Tuning a minibinder against cathepsin F

The target is a Rhabditida protein inferred by orthology to be cathepsin F: MTVQERVFIKNYSMLSTNEDIIADWIAANGPATFGMNVTKAMYSYRSGVFSPSKEDCEKHSLGSHALTFIGYGTENGQPFWLVKNSWGSQWGQNGFFKLQRGQNVCGLANTVVGPIIV

The starting design is a 74-residue minibinder: MRKIVLVDPDVDVEALRERLADRPDVEIVPIPPDASPEEAFELERRLFEEGDVFHAQASPDGKGFMIFGPAELR

The two are predicted to dock like this:
Amino acid sequence: MTVQERVFIKNYSMLSTNEDIIADWIAANGPATFGMNVTKAMYSYRSGVFSPSKEDCEKHSLGSHALTFIGYGTENGQPFWLVKNSWGSQWGQNGFFKLQRGQNVCGLANTVVGPIIV
Amino acid sequence: MRKIVLVDPDVDVEALRERLADRPDVEIVPIPPDASPEEAFELERRLFEEGDVFHAQASPDGKGFMIFGPAELR
Repeated sequence: MTVQERVFIKNYSMLSTNEDIIADWIAANGPATFGMNVTKAMYSYRSGVFSPSKEDCEKHSLGSHALTFIGYGTENGQPFWLVKNSWGSQWGQNGFFKLQRGQNVCGLANTVVGPIIV
Repeated sequence: MRKIVLVDPDVDVEALRERLADRPDVEIVPIPPDASPEEAFELERRLFEEGDVFHAQASPDGKGFMIFGPAELR
């Protein structure tokens, strides 16, 4: 398969909707794309584990947004995903944020797929 | 369906255009480096209505590009 074919062939598998399985996949394979409902509070995120309520995700959604899981961890007992955003390096933690892991927050586990490298 | 590559602000867009030069069916749309989060998100939302949206980031080694997608929205 050529680099050109890999860029735009739909040759990804939707990963599990189980966040523990997704985490294992990322540890073994590298970054994966996901989608989530965005809330207004996300625009002003600066630090910590972003933990929007189910109500905010459902009733105050600004729409779905594609993001990238880079890694995962735990902070003060709180599981999180390390996520790269596409809003520039001035947003968040140098363009990254920590997102609550384990509760399918804002639908984050529904559409996880791996990347194509060009 | 249109294939749209939305490019992160910190990516070398001209290098990406060169890597994709043999794919004239792909439209490359850079996120402006000075866009606010709101402006970047609004651009993404509009593009999702227009076609299949892929996202481009620099590869971890800085020598290539990761293309993600198409994102599935609900």

Every structure and binding outcome here is a computed prediction, not a laboratory measurement.

Is F54Q harmful or helpful? Very helpful, according to the prediction. On the binder's third strand, Gln54 rests against target Phe8 just as phenylalanine did, so that contact doesn't explain the gain. Small adjustments elsewhere may contribute: binder Arg19 settles against target Val118, and binder Pro60 against target Pro31. This mutant becomes the running best, the base for further substitutions until something outperforms it.

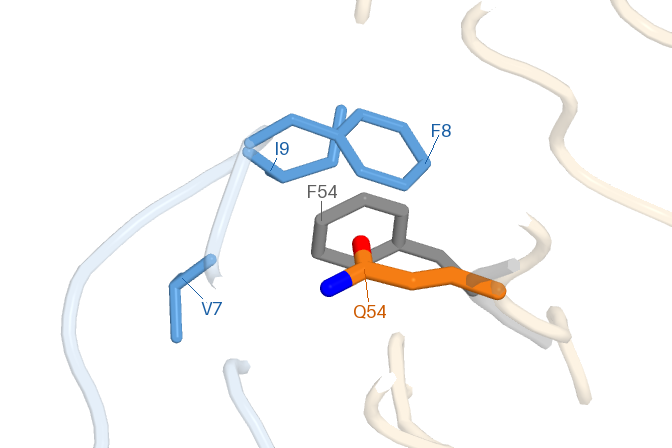
F54Q beside target Val7, Phe8 and Ile9, with the old side chain gray, the new one orange and target residues blue. These views use one predicted model apiece and draw its polar contacts as dashes; some don't hold up in repeat predictions, and the text doesn't count them.

Do R19V and P37L strengthen the binder's hold on the target? No, predicted binding gets much weaker. Binder Arg19, in the first helix, hydrogen-bonds to the backbone of target Val118, while binder Pro37, in the second, nestles against target Tyr43, Trp87 and Trp91. Valine cannot make that side-chain bond, and leucine may crowd the rings, but the mutant cannot be placed reliably enough to check.

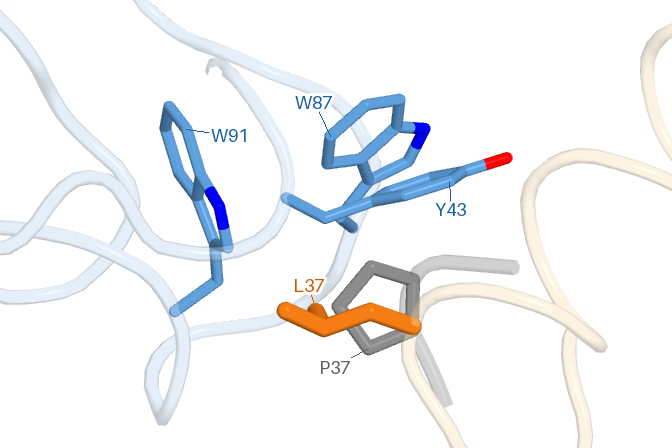
P37L with target Tyr43, Trp87 and Trp91.

Do F41Y and Q57G reduce the binder's affinity? Yes, computed affinity drops sharply, and the binding arrangement becomes uncertain. Phe41, on the binder's second helix, fills a site formed by target Val38, Tyr43, Leu62 through His65, and Trp87. Gln57, on its third strand, hydrogen-bonds to target Thr68 and the backbone of target Lys84. Adding a hydroxyl to the ring or deleting the amide could each be costly.

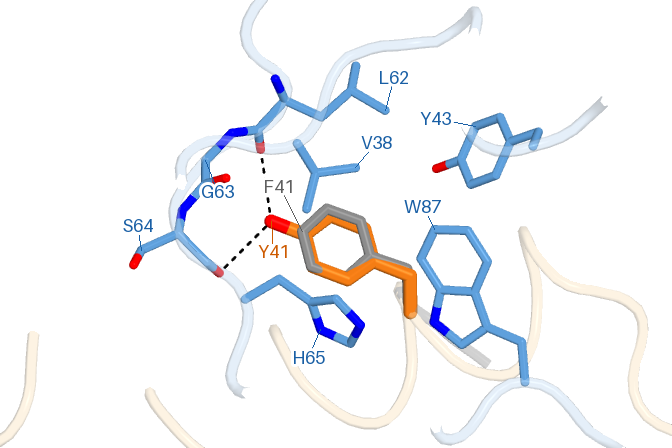
F41Y among target Val38, Tyr43, Leu62, His65 and Trp87.

Does S59T help or harm? It does considerable harm to modelled binding. Ser59, in a binder loop, has no consistent partner, whereas threonine, with its extra methyl, reaches target Ile117. Meanwhile binder Phe41 loses target Tyr43 and binder Pro9 loses target Gly88. With other contacts forming too, the size of the drop has no obvious explanation.

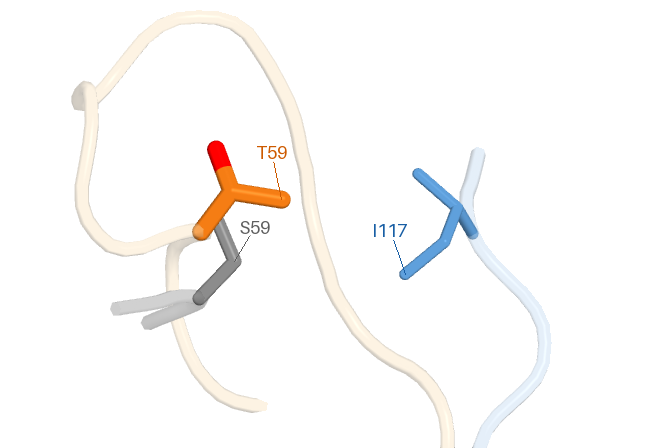
S59T next to target Ile117.

Do P37A and P70V tighten the binder's grip? Yes, binding is predicted to strengthen. Binder Ala37 keeps target Tyr43 and Trp87 but gives up Trp91. In a binder loop where Pro70 had no lasting contact, Val70 meets target Ser64, His65 and Ala66. That added packing is a plausible benefit, though neither substitution is tested alone. Both join the running best.

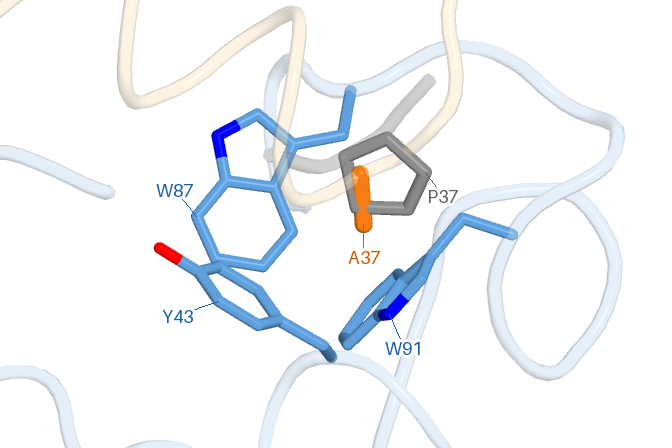
P37A with target Tyr43, Trp87 and Trp91.

Does Q57A lower affinity for the target? Yes, predicted affinity falls steeply, leaving no trustworthy bound structure. Alanine's methyl cannot replace the hydrogen bonds from binder Gln57 to target Thr68 and the Lys84 backbone. Because this substitution stands alone, it points to the glutamine side chain as an anchor.

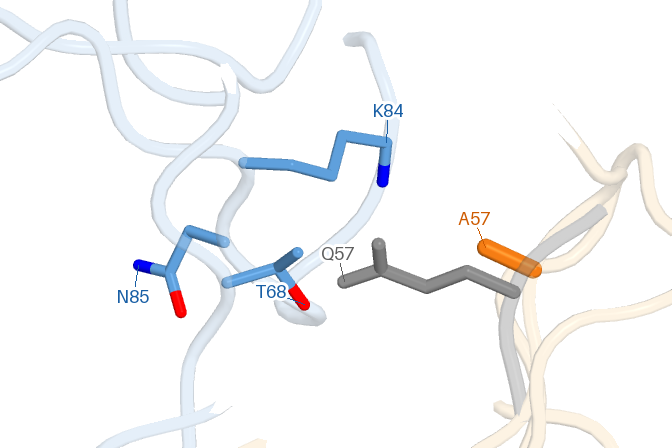
Q57A near target Thr68, Lys84 and Asn85.

Are H55Q and G64S harmful or helpful? Very harmful, the prediction suggests. On the binder's third strand, Gln55 leans on target Ala66, which histidine only grazed, while binder loop position 64 stays at the fringe of target Val118. Binder Phe68 loses target Ala66 and Leu67, so the new contact may come at the expense of existing packing.

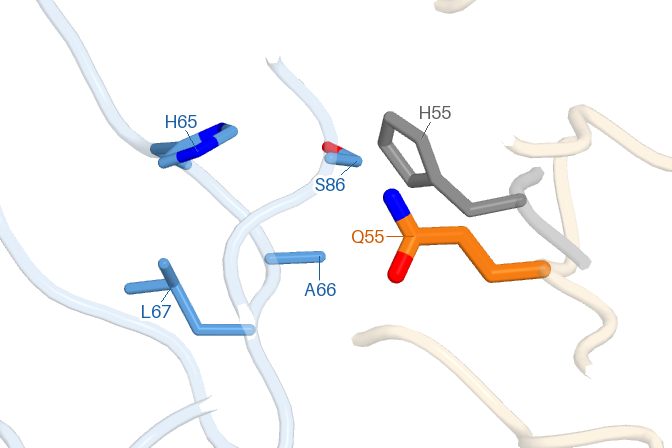
H55Q beside target His65, Ala66, Leu67 and Ser86.

Do D10T and Q57W strengthen the hold on the target? No, modelled binding is far weaker. Binder loop residue 10 loses its faint contact with target Gly88 and Ser89. Binder Trp57 lies against target Thr68, Ile70 and Lys84 but makes none of glutamine's hydrogen bonds. A broad aromatic surface seems a poor trade for those bonds, although D10T may share the blame.

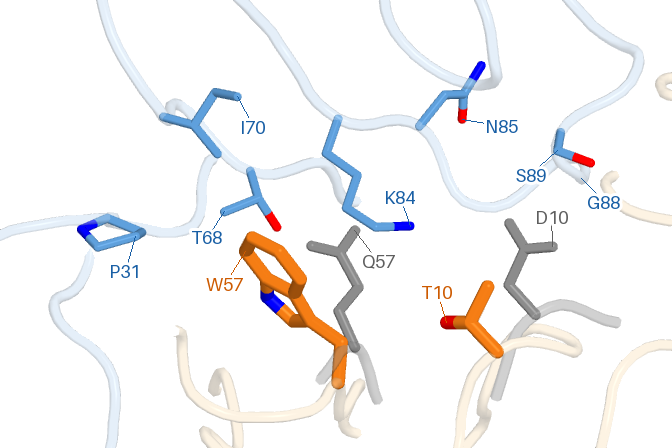
Q57W and D10T with target residues including Thr68, Ile70, Lys84, Gly88 and Ser89.

Do F41L and Q57M reduce affinity? Yes, a large decrease is expected. Binder Leu41 retains only target Leu62 and His65 from the site that phenylalanine filled. Binder Met57 touches target Thr68, Ile70 and Lys84 without hydrogen bonding. Both substitutions look modest on paper, yet one underfills a site and the other removes polar bonds, and either could explain the loss.

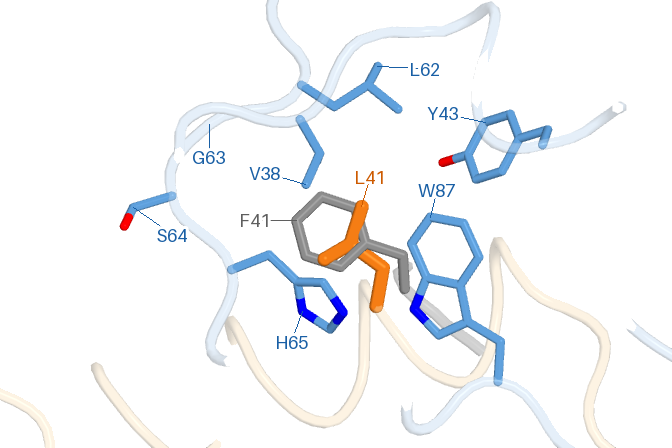
F41L among target Val38, Tyr43, Leu62, His65 and Trp87.

Is combining D8Y with L16M harmful or helpful? It is predicted to be very harmful. Binder loop residue Asp8 hydrogen-bonds to the backbone of target Gly88; tyrosine instead bonds to target Thr68 and lies along Lys84 and Ser86. It may intrude on the site that binder Gln57 uses. In the binder's first helix, Met16 also loses leucine's glancing contact with target Val118.

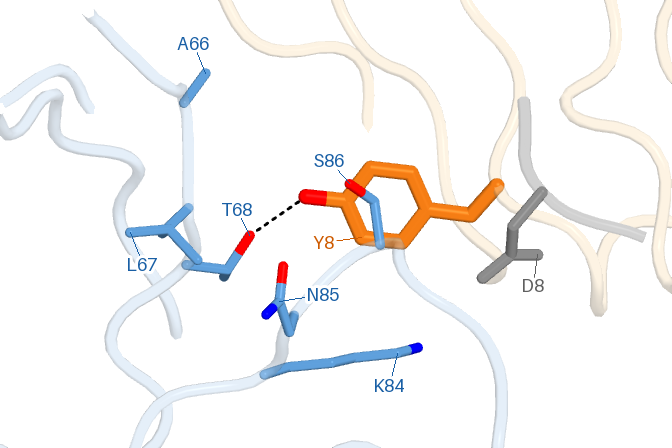
D8Y near target Thr68, Lys84 and Ser86, with the old binder overlaid on the new pose.

Does G69S make the binder hold on more firmly? No, computed binding weakens. This binder loop residue goes from skimming target Ala66 to skimming Tyr12, Thr33 and Val113. Its neighbors suffer, with binder Phe68 losing target Thr68 and binder Val70 losing target His65. Glycine may permit a backbone shape that seats them better.

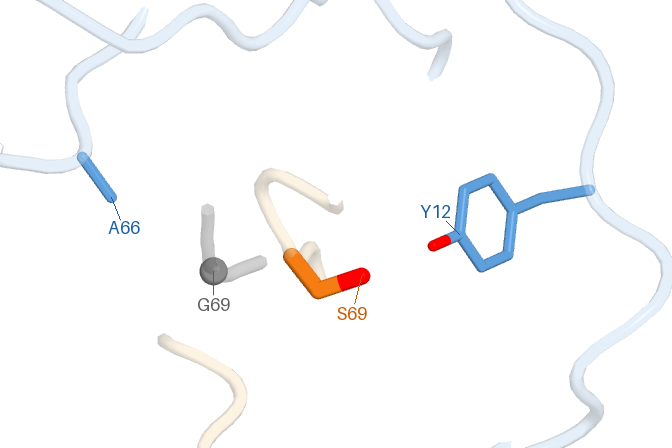
G69S with target Tyr12 and Ala66.

Does E44Q cost the binder affinity? Yes, a great deal in the prediction. Glu44, on the binder's second helix, hydrogen-bonds to target His65, and glutamine does too, so the contacts don't explain the result. A negatively charged carboxylate may simply be a better partner for histidine than a neutral amide.

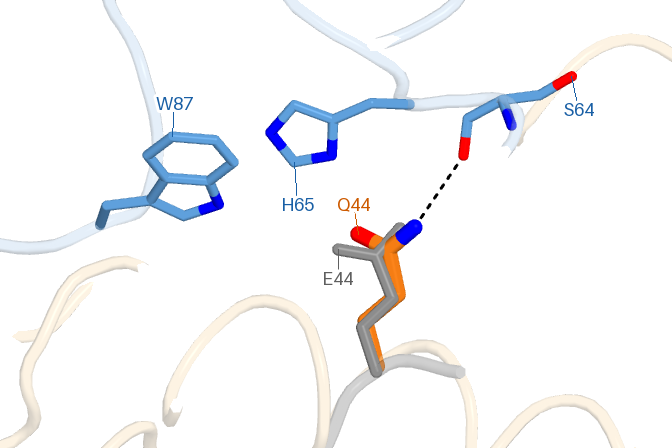
E44Q beside target Ser64, His65 and Trp87.

Do F65Y and M66F help or harm? They harm predicted binding badly. On the binder's fourth strand, Tyr65 preserves the backbone hydrogen bond to target Val118, and Phe66 keeps methionine's target partners, Pro31, Pro115 and Ile117. Binder Phe68 does lose target Thr68, perhaps through crowding, but that is thin evidence for so large an effect.

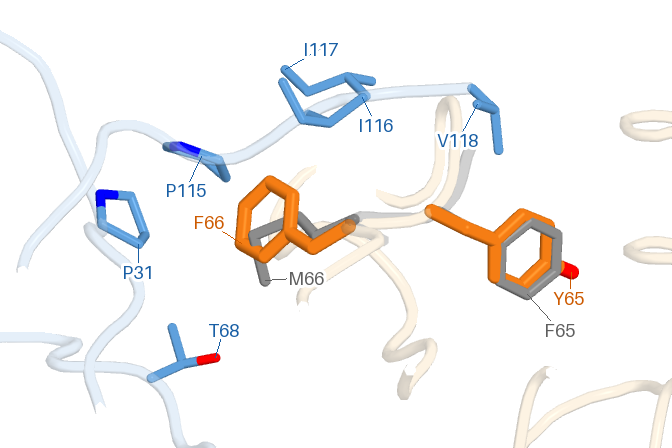
M66F and F65Y with target Pro31, Thr68 and Pro115 through Val118.

Do F41R and G64L strengthen binding? No, it is predicted to be far weaker, with no dependable placement of the binder. Arginine brings a charge to the largely hydrophobic site of binder Phe41, while leucine adds bulk where binder Gly64 just brushed target Val118. The charge is the likelier problem, though the pair cannot be separated.

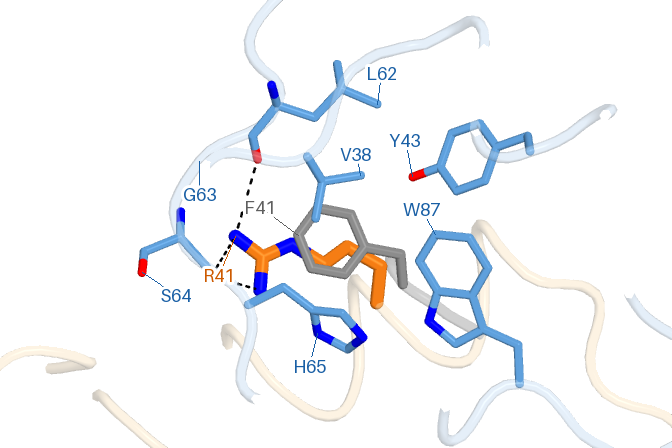
F41R among target Val38, Tyr43, Leu62, His65 and Trp87.

Do R45M and Q54S reduce the binder's affinity? Yes, modelled affinity plunges. In the running best, Arg45 on the second helix hydrogen-bonds to the backbone of target Leu62, and binder Gln54 to that of target Phe8. Neither bond survives: methionine has no side-chain donor, and serine is probably too short. The binder shifts, and its Lys3 and Asp52 also part from target Phe8.

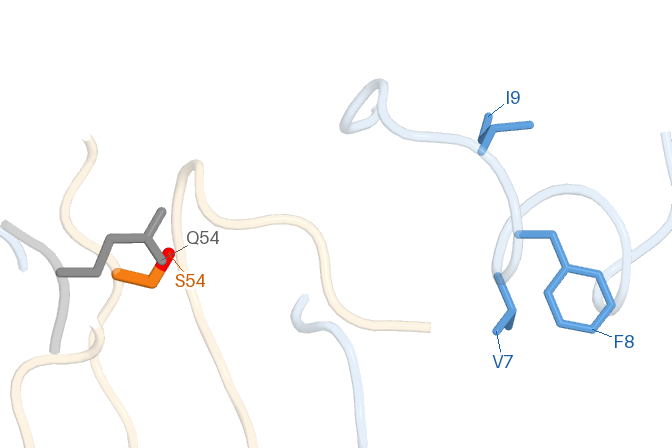
Q54S beside target Val7, Phe8 and Ile9.

Are H55N and Q57G harmful or helpful? Strongly harmful, as computed. Binder Asn55 remains only loosely in touch with target Ala66 and Ser86, much like histidine. Binder Gly57 loses the bonds to target Thr68 and Lys84. Given the result for Q57A, the missing glutamine is probably enough to explain the drop.

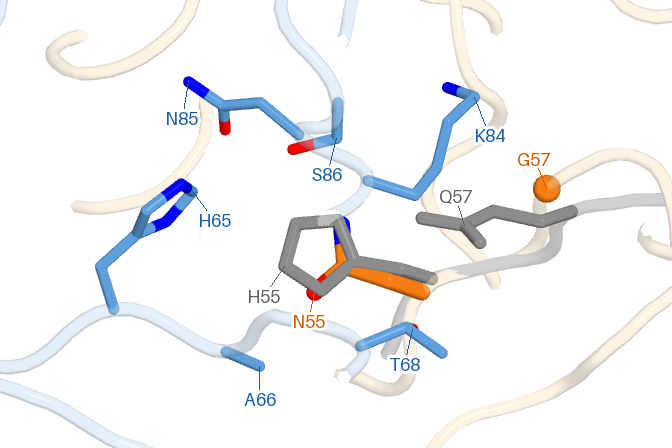
Q57G and H55N with target residues including Ala66, Thr68, Lys84 and Ser86.

Do V5L and A71P strengthen the binder's hold? Yes, predicted binding improves. Leu5, on the binder's first strand, just reaches target Phe8, where valine had no stable contact. Binder loop residue 71 goes from grazing target Thr111 to sitting against Tyr12, Met14 and Thr111, and binder Asp10 gains a salt bridge to target Lys84. Proline may both add nonpolar surface and stiffen the loop, but the credit belongs to the pair, and both enter the running best.

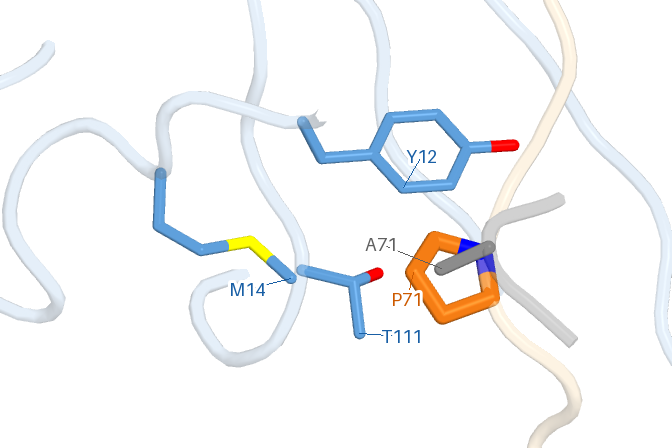
A71P with target Tyr12, Met14 and Thr111.

Does Q57R reduce affinity for the target? Yes, expected affinity is much lower. Binder Arg57 keeps the hydrogen bonds to target Thr68 and the Lys84 backbone, but lacks the one glutamine now makes to target Ser86. It also puts a positive charge beside target Lys84, whose salt bridge to binder Asp10 disappears. Repulsion plausibly outweighs the bonds that remain.

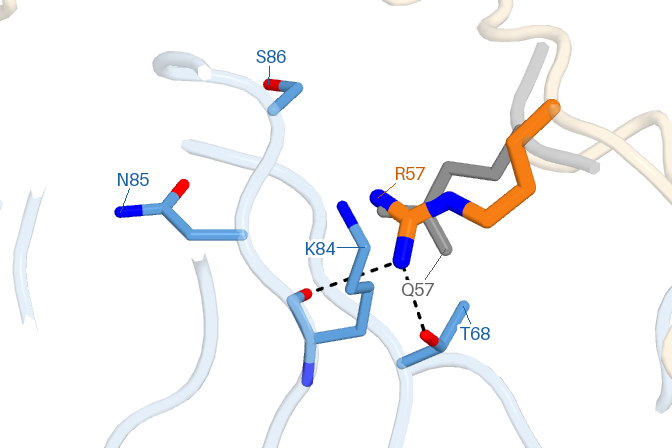
Q57R near target Thr68, Lys84, Asn85 and Ser86.

The best design overall carries V5L, P37A, F54Q, P70V and A71P, has a confidently modelled interface, and is predicted to bind far better than the start: MRKILLVDPDVDVEALRERLADRPDVEIVPIPPDASAEEAFELERRLFEEGDVQHAQASPDGKGFMIFGVPELR

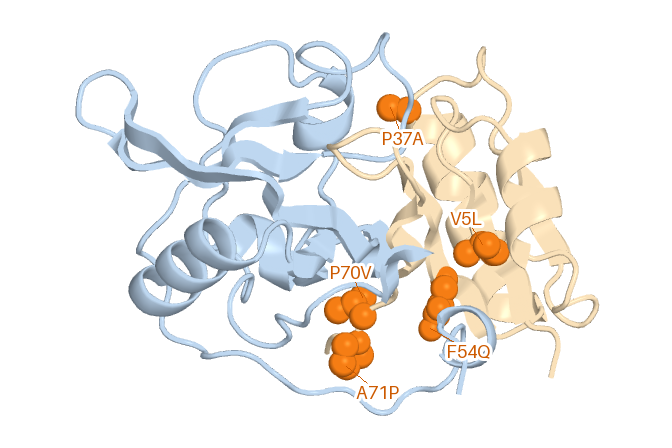
The final complex, with the target pale blue, the binder pale orange and side chains that differ from the start as orange spheres.

What does this target want from a binder? The predictions favor glutamine at binder position 57, a neutral hydrogen-bonding partner for target Thr68, Ser86 and the Lys84 backbone. Every mutant with a tiny, hydrophobic or positive replacement fares much worse. On the binder's second helix, they favor a negative Glu44 beside target His65, and Phe41 in the site lined by target Val38, Tyr43 and Trp87, although position 41 only ever changes alongside another. Binder position 54 does best as glutamine against target Phe8.

Around these anchors, the favored design pairs its fourth strand with the backbone of target Ile116 and Val118, offers Asp8 and Asp10 to target Lys84, and bonds Arg45 to the backbone of target Leu62. Paired substitutions suggest that compact nonpolar residues suit the edges: binder Ala37 by target Tyr43 and Trp87, binder Val70 by target Ala66, and binder Pro71 by target Tyr12 and Met14.

The predictions argue against placing positive charge near target Lys84, trading hydrogen bonds for bulk, or enlarging binder Ser59 and Gly69. Such small loop residues can matter even when they hardly meet the target.